# Mutating a minibinder against an RNA-binding S4 domain-containing protein

The target was an RNA-binding S4 domain-containing protein from Flavobacteriales.

Target sequence: MRIDKYLWYTRIYKSRTLASNACKKGHVKIDSKSLKPSSEVYPNMTFVVKKNQILNQFKIIDLPLSRVGAKIVEIYIVNLTPKTELEKKEIIQNNKNNFRFKGKPSKKERRDIQDYLNE

Starting binder sequence: PDYLDSEENYRKYKRIAKRFLEREAKKGDRDYKELLRLFRKHERLGNPEALKPVIRVAIRLKLQQ

Here is the predicted structure of the unmutated complex.
Amino acid sequence: MRIDKYLWYTRIYKSRTLASNACKKGHVKIDSKSLKPSSEVYPNMTFVVKKNQILNQFKIIDLPLSRVGAKIVEIYIVNLTPKTELEKKEIIQNNKNNFRFKGKPSKKERRDIQDYLNE
Amino acid sequence: PDYLDSEENYRKYKRIAKRFLEREAKKGDRDYKELLRLFRKHERLGNPEALKPVIRVAIRLKLQQ
Repeated sequence: MRIDKYLWYTRIYKSRTLASNACKKGHVKIDSKSLKPSSEVYPNMTFVVKKNQILNQFKIIDLPLSRVGAKIVEIYIVNLTPKTELEKKEIIQNNKNNFRFKGKPSKKERRDIQDYLNE
Repeated sequence: PDYLDSEENYRKYKRIAKRFLEREAKKGDRDYKELLRLFRKHERLGNPEALKPVIRVAIRLKLQQ
């Protein structure tokens, strides 16, 4: 099965186009070697996906016939991402939410927020 | 340690999962039909390491009902 299809079917990317583009950008690797969107993958392969500055590690259990429902995706793929990388994901997500809230309401309160952030 | 690493637990929960998946797939849910298809595939191929994730998901979904 093509890696771009697999990434889409297992819900790592919301569309095949996004998955294909991630491969073209060198964000999807096996043994540090970038995969083309058409690269074939098989059960027991391990690969890395760089997404939002996080190096996500996955193992292929099986190849789905179509895009998998979210509640059953774990029967096809195992997330092996180290805990340290998962902790980075939480920090980045929390910072993204904080910036969004501050950006939306930050009109005149910015000085106090600036002082807090610089501490 | 995974509760399915015990041979006794594996046999017990394999049976429970199969009965549950057969019942739920009969209702027409696409996810339960897919789980049952994979259960039968891995059972036929004699691949317990691939079957354990299917059993775990089935038991979790059963407990959430």

All structures and binding outcomes here were predicted by computer, and none was measured in an experiment.

## D31Y

In the starting design, the first incumbent, D31 on the binder's second helix lay against target K71 and I72 and formed a salt bridge with K71. The D31Y mutation did not appreciably alter predicted affinity.

Y31 found no lasting partner, and binder E34 lost its hold on target I72 and Y76. On the binder's third helix, however, P53 and R56 reached target E74, the latter through a salt bridge, and V57 met I72. These gains may have offset the losses. The starting design remained the incumbent.

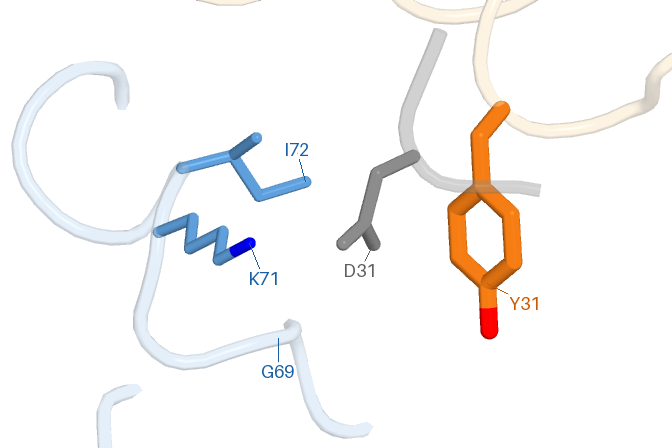
D31Y is shown beside target G69, K71 and I72, with the old side chain in gray, the new one in orange and target residues in blue. Throughout, dashed lines are the polar contacts of just the one model drawn; some don't hold up in repeat predictions, and the text doesn't count them.

## L35F

Binder L35, also on the second helix, rested on the hydrophobic side chains of target I72 and I75. Carrying L35F, the binder was predicted to attach about as firmly as before.

F35 touched the same isoleucines, but the binder shifted, bringing its P53 against target I61 and breaking the salt bridge from its D31 to K71. The ring apparently did leucine's job without adding to it, and the mutation was not kept.

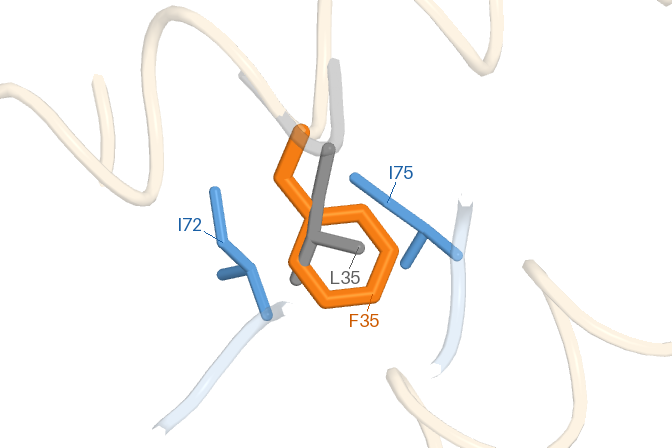
L35F is shown with target I72 and I75, the old binder superimposed on the new pose.

## E34V

Binder E34, on the second helix, leaned on target I72 and Y76 and made a hydrogen bond to Y76. The E34V variant was expected to bind about as avidly as the incumbent.

V34 retained only the I72 contact. Binder D31 also lost its salt bridge, R37 left target L65, and L38 left Y76. That so much could go at little cost suggests that nonpolar contact with I72 was a useful part of glutamate's role: its side chain has a hydrocarbon stretch as well as a charge. The incumbent stayed.

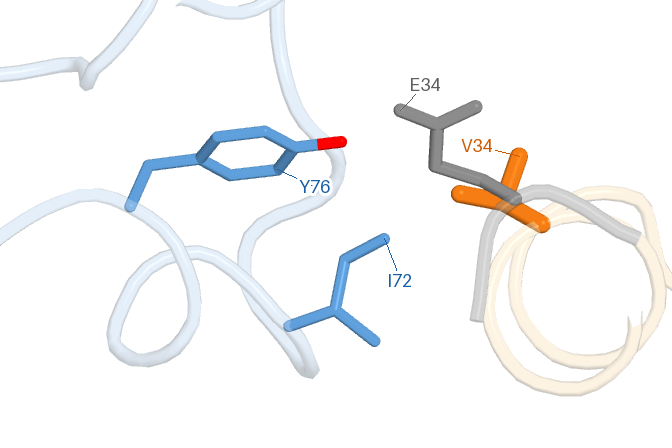
E34V is shown with target I72 and Y76.

## E34A

The same binder glutamate, with its contacts to target I72 and Y76, was next cut back to alanine. Predicted binding worsened.

The variant could not be placed reliably on the target, so no new contacts could be read. One inference is that a methyl group was too short to cover I72 as valine and glutamate had. E34 was retained.

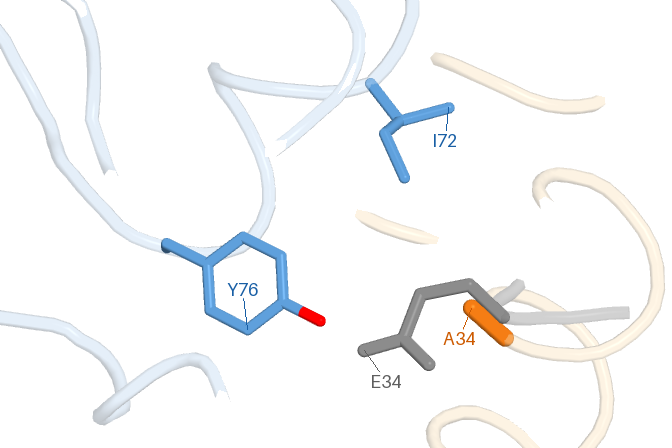
E34A is shown with target I72 and Y76.

## R60Y

Binder R60, on the third helix, formed a hydrogen bond to the backbone of target K71 and a salt bridge with E74. The R60Y form gripped the target less tightly in the model and was dropped.

Its position on the target was uncertain. Tyrosine cannot make that salt bridge, but its large, rigid ring might also have fitted poorly, and this variant could not separate the two explanations.

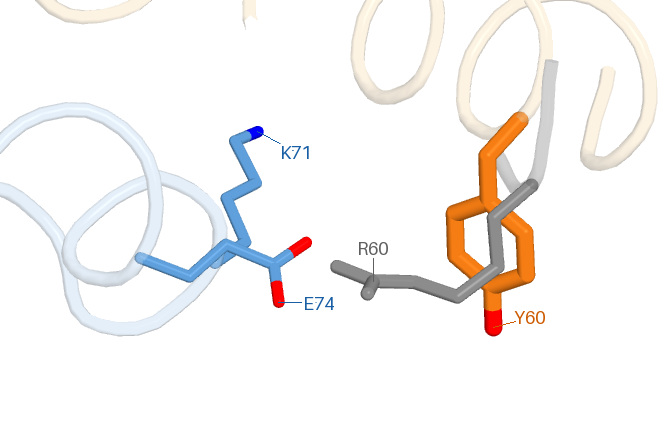
R60Y is shown with target K71 and E74.

## L38F

Binder L38, on the second helix, sat against target I75 and Y76. The L38F mutation greatly increased predicted affinity.

F38 kept those contacts and extended to target D62. Binder V57 gained contact with I72, while R37 lost L65. In this setting the broad ring probably covered the hydrophobic patch better than leucine, although a subtle reseating of the helices may also have contributed. This variant became the incumbent.

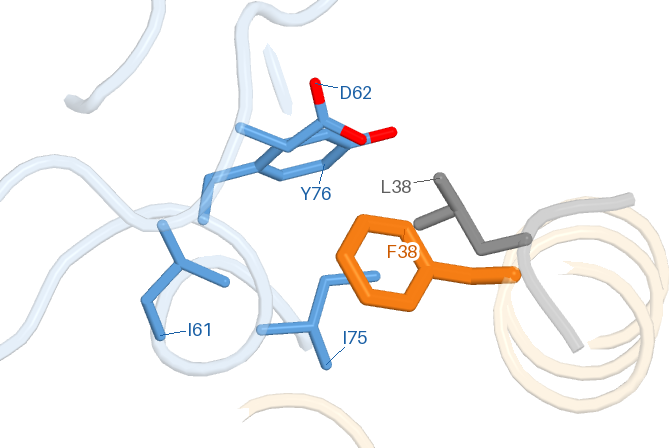
L38F is shown with target I61, D62, I75 and Y76.

## K41F

Further along the second helix, binder K41 formed a salt bridge with target D62. Carrying K41F, the binder was predicted to attach far less firmly.

F41 made no consistent contact with the target, and a new contact between binder V57 and target E74 did not compensate. A flexible, positive side chain suits an exposed aspartate, whereas phenylalanine offers neither charge nor a hydrogen bond donor. Losing that pairing was the likely cause, and K41 stayed.

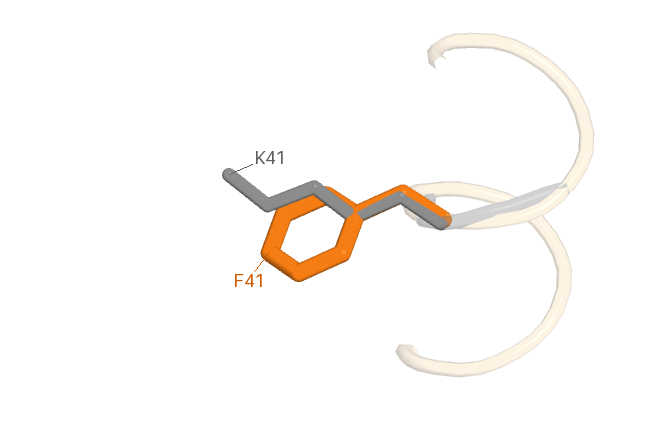
K41F is shown with the old binder superimposed on the new pose and no target residue near enough to draw.

## D31Y with F38 present

In the incumbent, binder D31 touched target I72 but no longer bridged to K71. Replacing it with tyrosine here gave a variant expected to bind much less avidly, which was discarded.

Y31 lay against target G69 and I72, and binder V57 gained E74, but binder L61 lost K71. The ring may have wedged against the target loop and displaced the third helix's contact. The same mutation had been neutral in the starting design, so its effect depended on the rest of the binder.

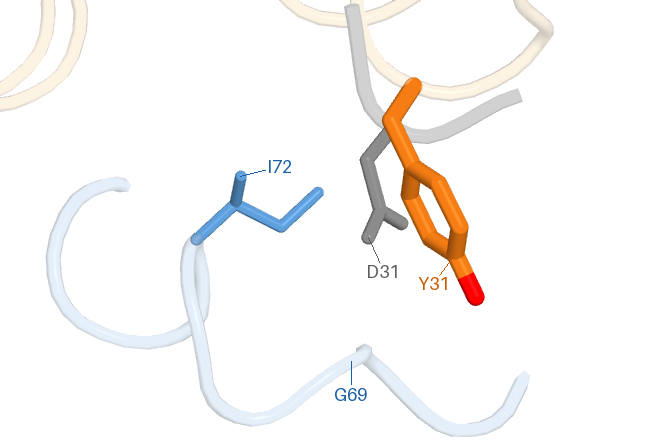
D31Y in the F38 binder is shown with target G69 and I72.

## R37I, H42R and R60E

On the binder's second helix, R37 only grazed target Y76 and H42 only grazed D62, while R60 on the third held the K71 backbone and E74. With R37I, H42R and R60E together, predicted binding worsened sharply.

No dependable binding arrangement emerged. R60E would put a negative charge near target E74, making repulsion plausible, but no single mutation could be blamed. None was carried forward.

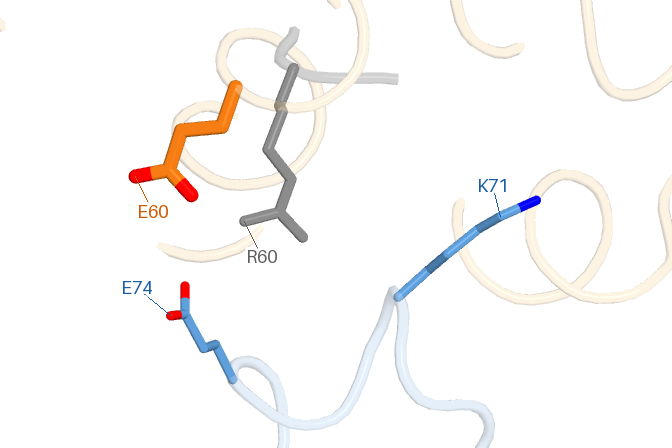
R60E is shown with target K71 and E74.

## L61F

Binder L61, near the end of the third helix, rested against target K71. The L61F form gripped the target much more tightly in the model.

F61 spanned K71 and I72. Binder V57 traded I72 for E74, and binder R37 gained a hydrogen bond to target Y76. A flat ring can lie along the hydrocarbon portion of a lysine while covering a neighboring isoleucine, which probably explained much of the gain. The new incumbent carried both F38 and F61.

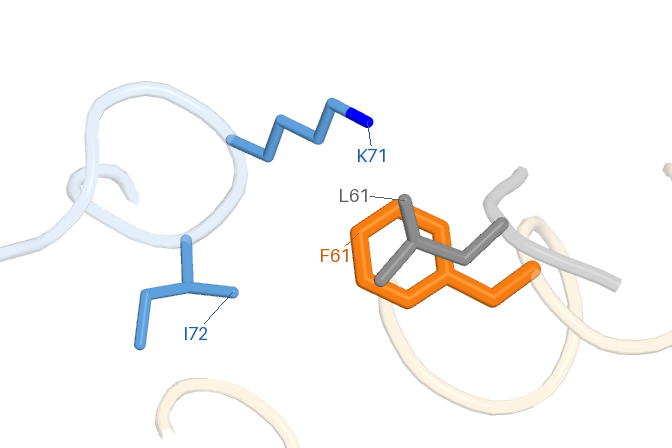
L61F is shown with target K71 and I72.

## L35P

Binder L35 still lay against target I72 and I75. The L35P mutation greatly decreased predicted affinity.

P35 reached only I72, binder D31 lost that same residue, and binder R37 lost its hydrogen bond to Y76. Proline is shorter than leucine or phenylalanine and lacks the backbone hydrogen a helix needs, so it probably both uncovered I75 and disturbed the second helix. L35 was retained.

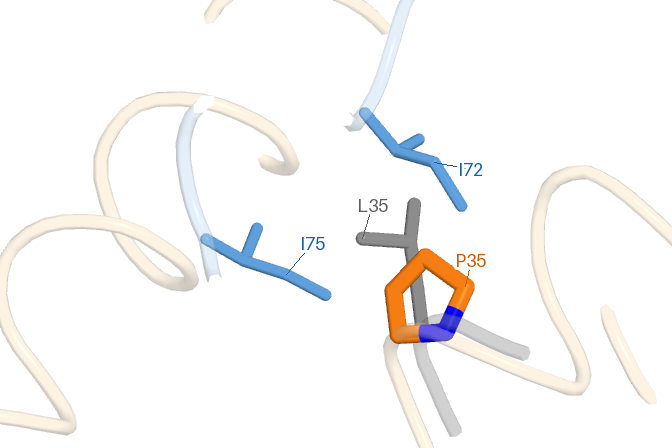
L35P is shown with target I72 and I75.

## F38A, P48V and R56H

Binder F38 contacted target D62, I75 and Y76, whereas P48 and R56, on the third helix, had no regular partners on the target. Carrying F38A, P48V and R56H, the binder was predicted to attach more firmly.

A38 merely brushed I75, H56 brushed E74, and V48 stayed out of contact. Binder H42 now rested against target D62. These contacts did not readily explain the gain. Removing the ring may have let H42 approach, or the other mutations may have altered the third helix, but their effects were not separated. Evidently a large residue at position 38 was not essential in this combination. All three mutations entered the incumbent, alongside F61.

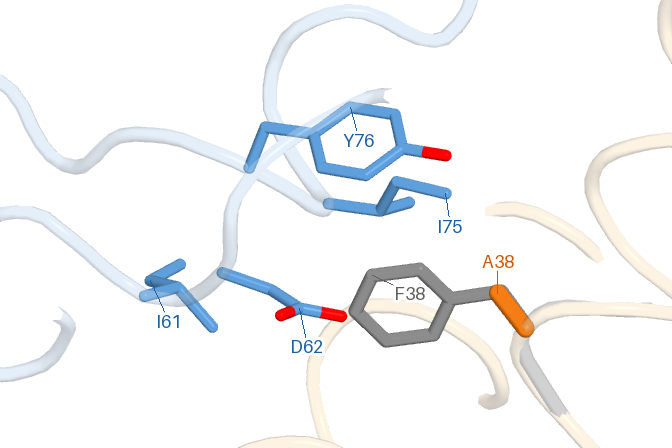
F38A is shown with target I61, D62, I75 and Y76.

## D31Q

Binder D31 continued to touch target I72 alone. The D31Q variant was expected to bind about as avidly as the incumbent.

Q31 made the same contact. With no salt bridge to preserve, the negative charge was apparently dispensable. The incumbent was unchanged.

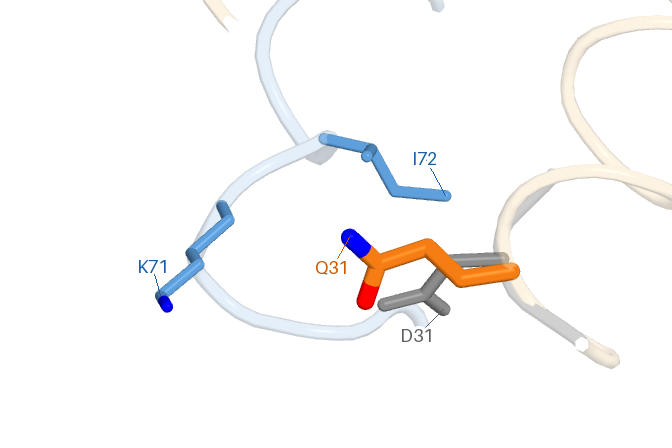
D31Q is shown with target K71 and I72, the old binder superimposed on the new pose.

## D31I

The same binder aspartate beside target I72 was then replaced with hydrophobic isoleucine. Predicted binding held roughly steady.

I31 also touched only I72. The position seemed to lie at the rim of the interface, where extra hydrophobicity earned little and medium-sized side chains were interchangeable. D31 stayed.

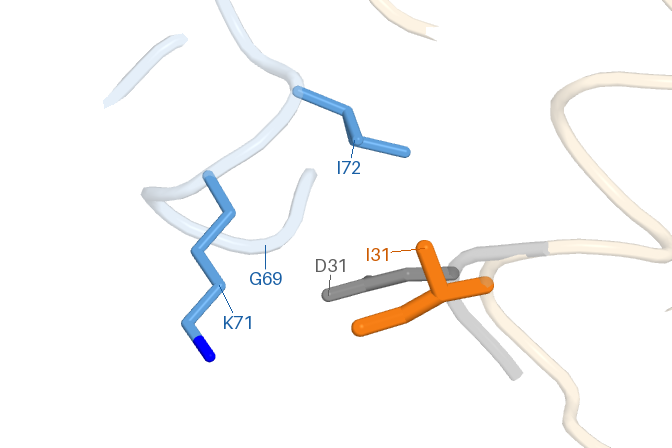
D31I is shown with target G69, K71 and I72.

## R60H

Binder R60 still bonded to the backbone of target K71 and paired with E74. The R60H form gripped the target about as tightly in the model.

H60 had no persistent contact with the target, so arginine's polar bonds were dispensable in this design. The earlier setback with tyrosine may therefore have reflected its bulk, or a greater reliance on R60 before F61 arrived next door. The incumbent kept R60.

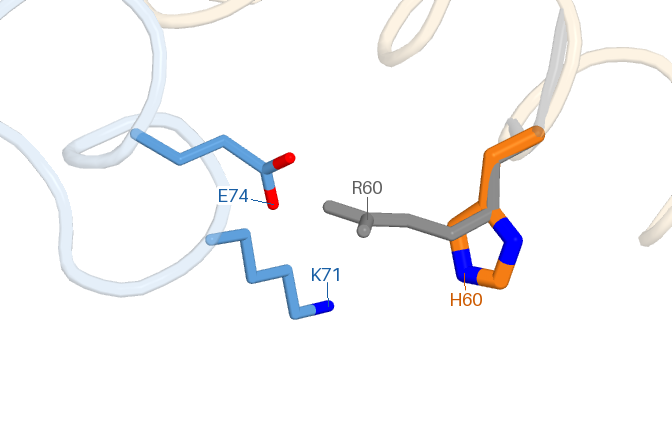
R60H is shown with target K71 and E74.

## E34K, K41F and A50D

Binder E34 touched target I72 and was hydrogen bonded to Y76, K41 paired with D62, and A50 on the third helix just grazed I61. Together, E34K, K41F and A50D greatly decreased predicted affinity.

The model gave no trustworthy placement. K41F had been very costly alone in an earlier design and was a reasonable suspect, but the charge reversal at position 34 and the new acid near hydrophobic I61 could also have contributed. The set was discarded.

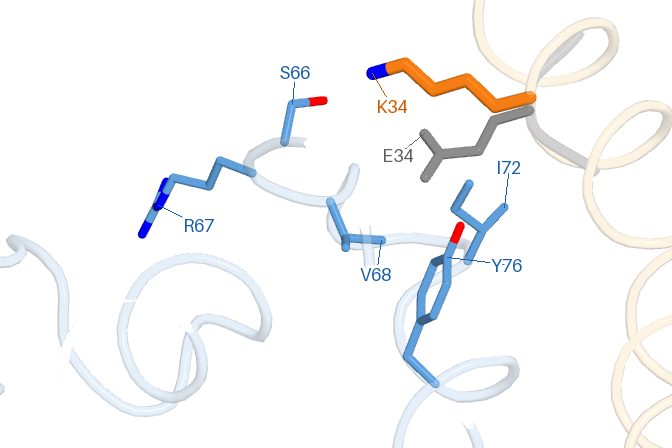
E34K is shown with target S66, R67, V68, I72 and Y76, the variant superimposed on the earlier design's pose.

## A38M

Binder A38 made only glancing contact with target I75. Carrying A38M, the binder was predicted to attach with about equal firmness.

M38 reached target D62, I75 and Y76, as phenylalanine had, but binder H42 lost a hydrogen bond to D62. The two positions may have competed for room near that aspartate, so that added packing cost a polar bond. The incumbent kept A38.

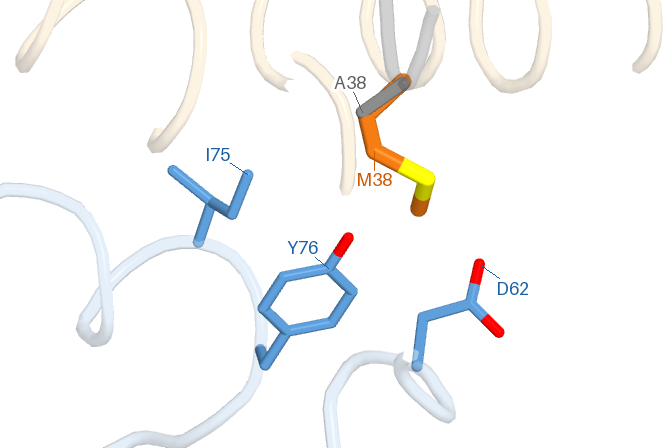
A38M is shown with target D62, I75 and Y76.

## E34A, K41R and R60A

Binder E34 engaged target I72 and Y76, K41 engaged D62, and R60 engaged the K71 backbone and E74. The variant with E34A, K41R and R60A was expected to bind less avidly than the incumbent.

R41 preserved the salt bridge, but A34 scarcely reached I72 and Y76, and A60 had no stable contact. The loss was consistent with the earlier result for E34A alone, although the other mutations could have shared in it. None was kept.

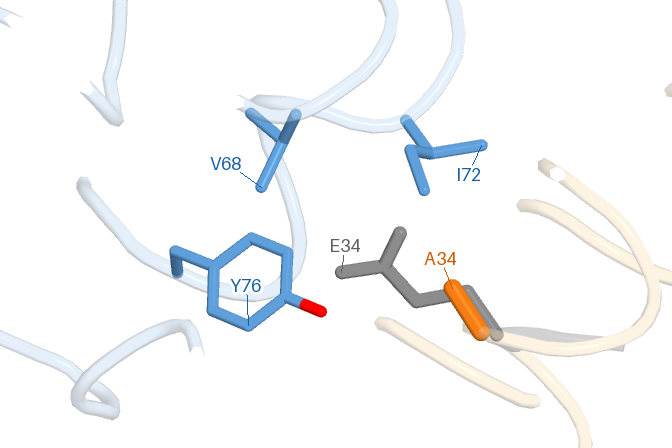
E34A is shown with target V68, I72 and Y76.

## The final design and what the target favored

The best design overall differed from the start by L38A, P48V, R56H and L61F. It was predicted to bind far better than the starting design, with a confidently modelled interface.

Final binder sequence: PDYLDSEENYRKYKRIAKRFLEREAKKGDRDYKELLRAFRKHERLGNVEALKPVIHVAIRFKLQQ

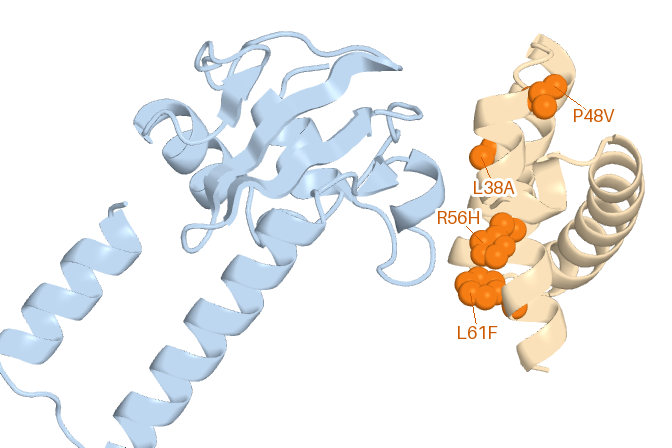
The whole final complex is shown with the target in pale blue, the binder in pale orange and the side chains that differ from the start as orange spheres.

The predictions favored hydrophobic cover for target I72 and I75 from the binder's second and third helices. Binder position 35 accepted leucine or phenylalanine, and the aromatic F61 across target K71 and I72 was the clearest single gain retained. Binder V54 and V57 also met I75, while P53 met I61 and R37 met L65, though none of these was mutated alone.

Around that patch, the predictions favored a positive side chain at binder position 41 to pair with target D62, supported by H42. Position 34 needed enough side chain to reach I72, whether valine or glutamate, which also bonded to Y76. Position 38 depended on context: phenylalanine beat leucine early, but alanine matched methionine once V48, H56 and F61 were present. Position 31 tolerated aspartate, glutamine or isoleucine, and position 60 arginine or histidine.

The changes to avoid, by these predictions, were proline at binder position 35, phenylalanine in place of K41, alanine at 34, and tyrosine at 60 or, in some backgrounds, at 31.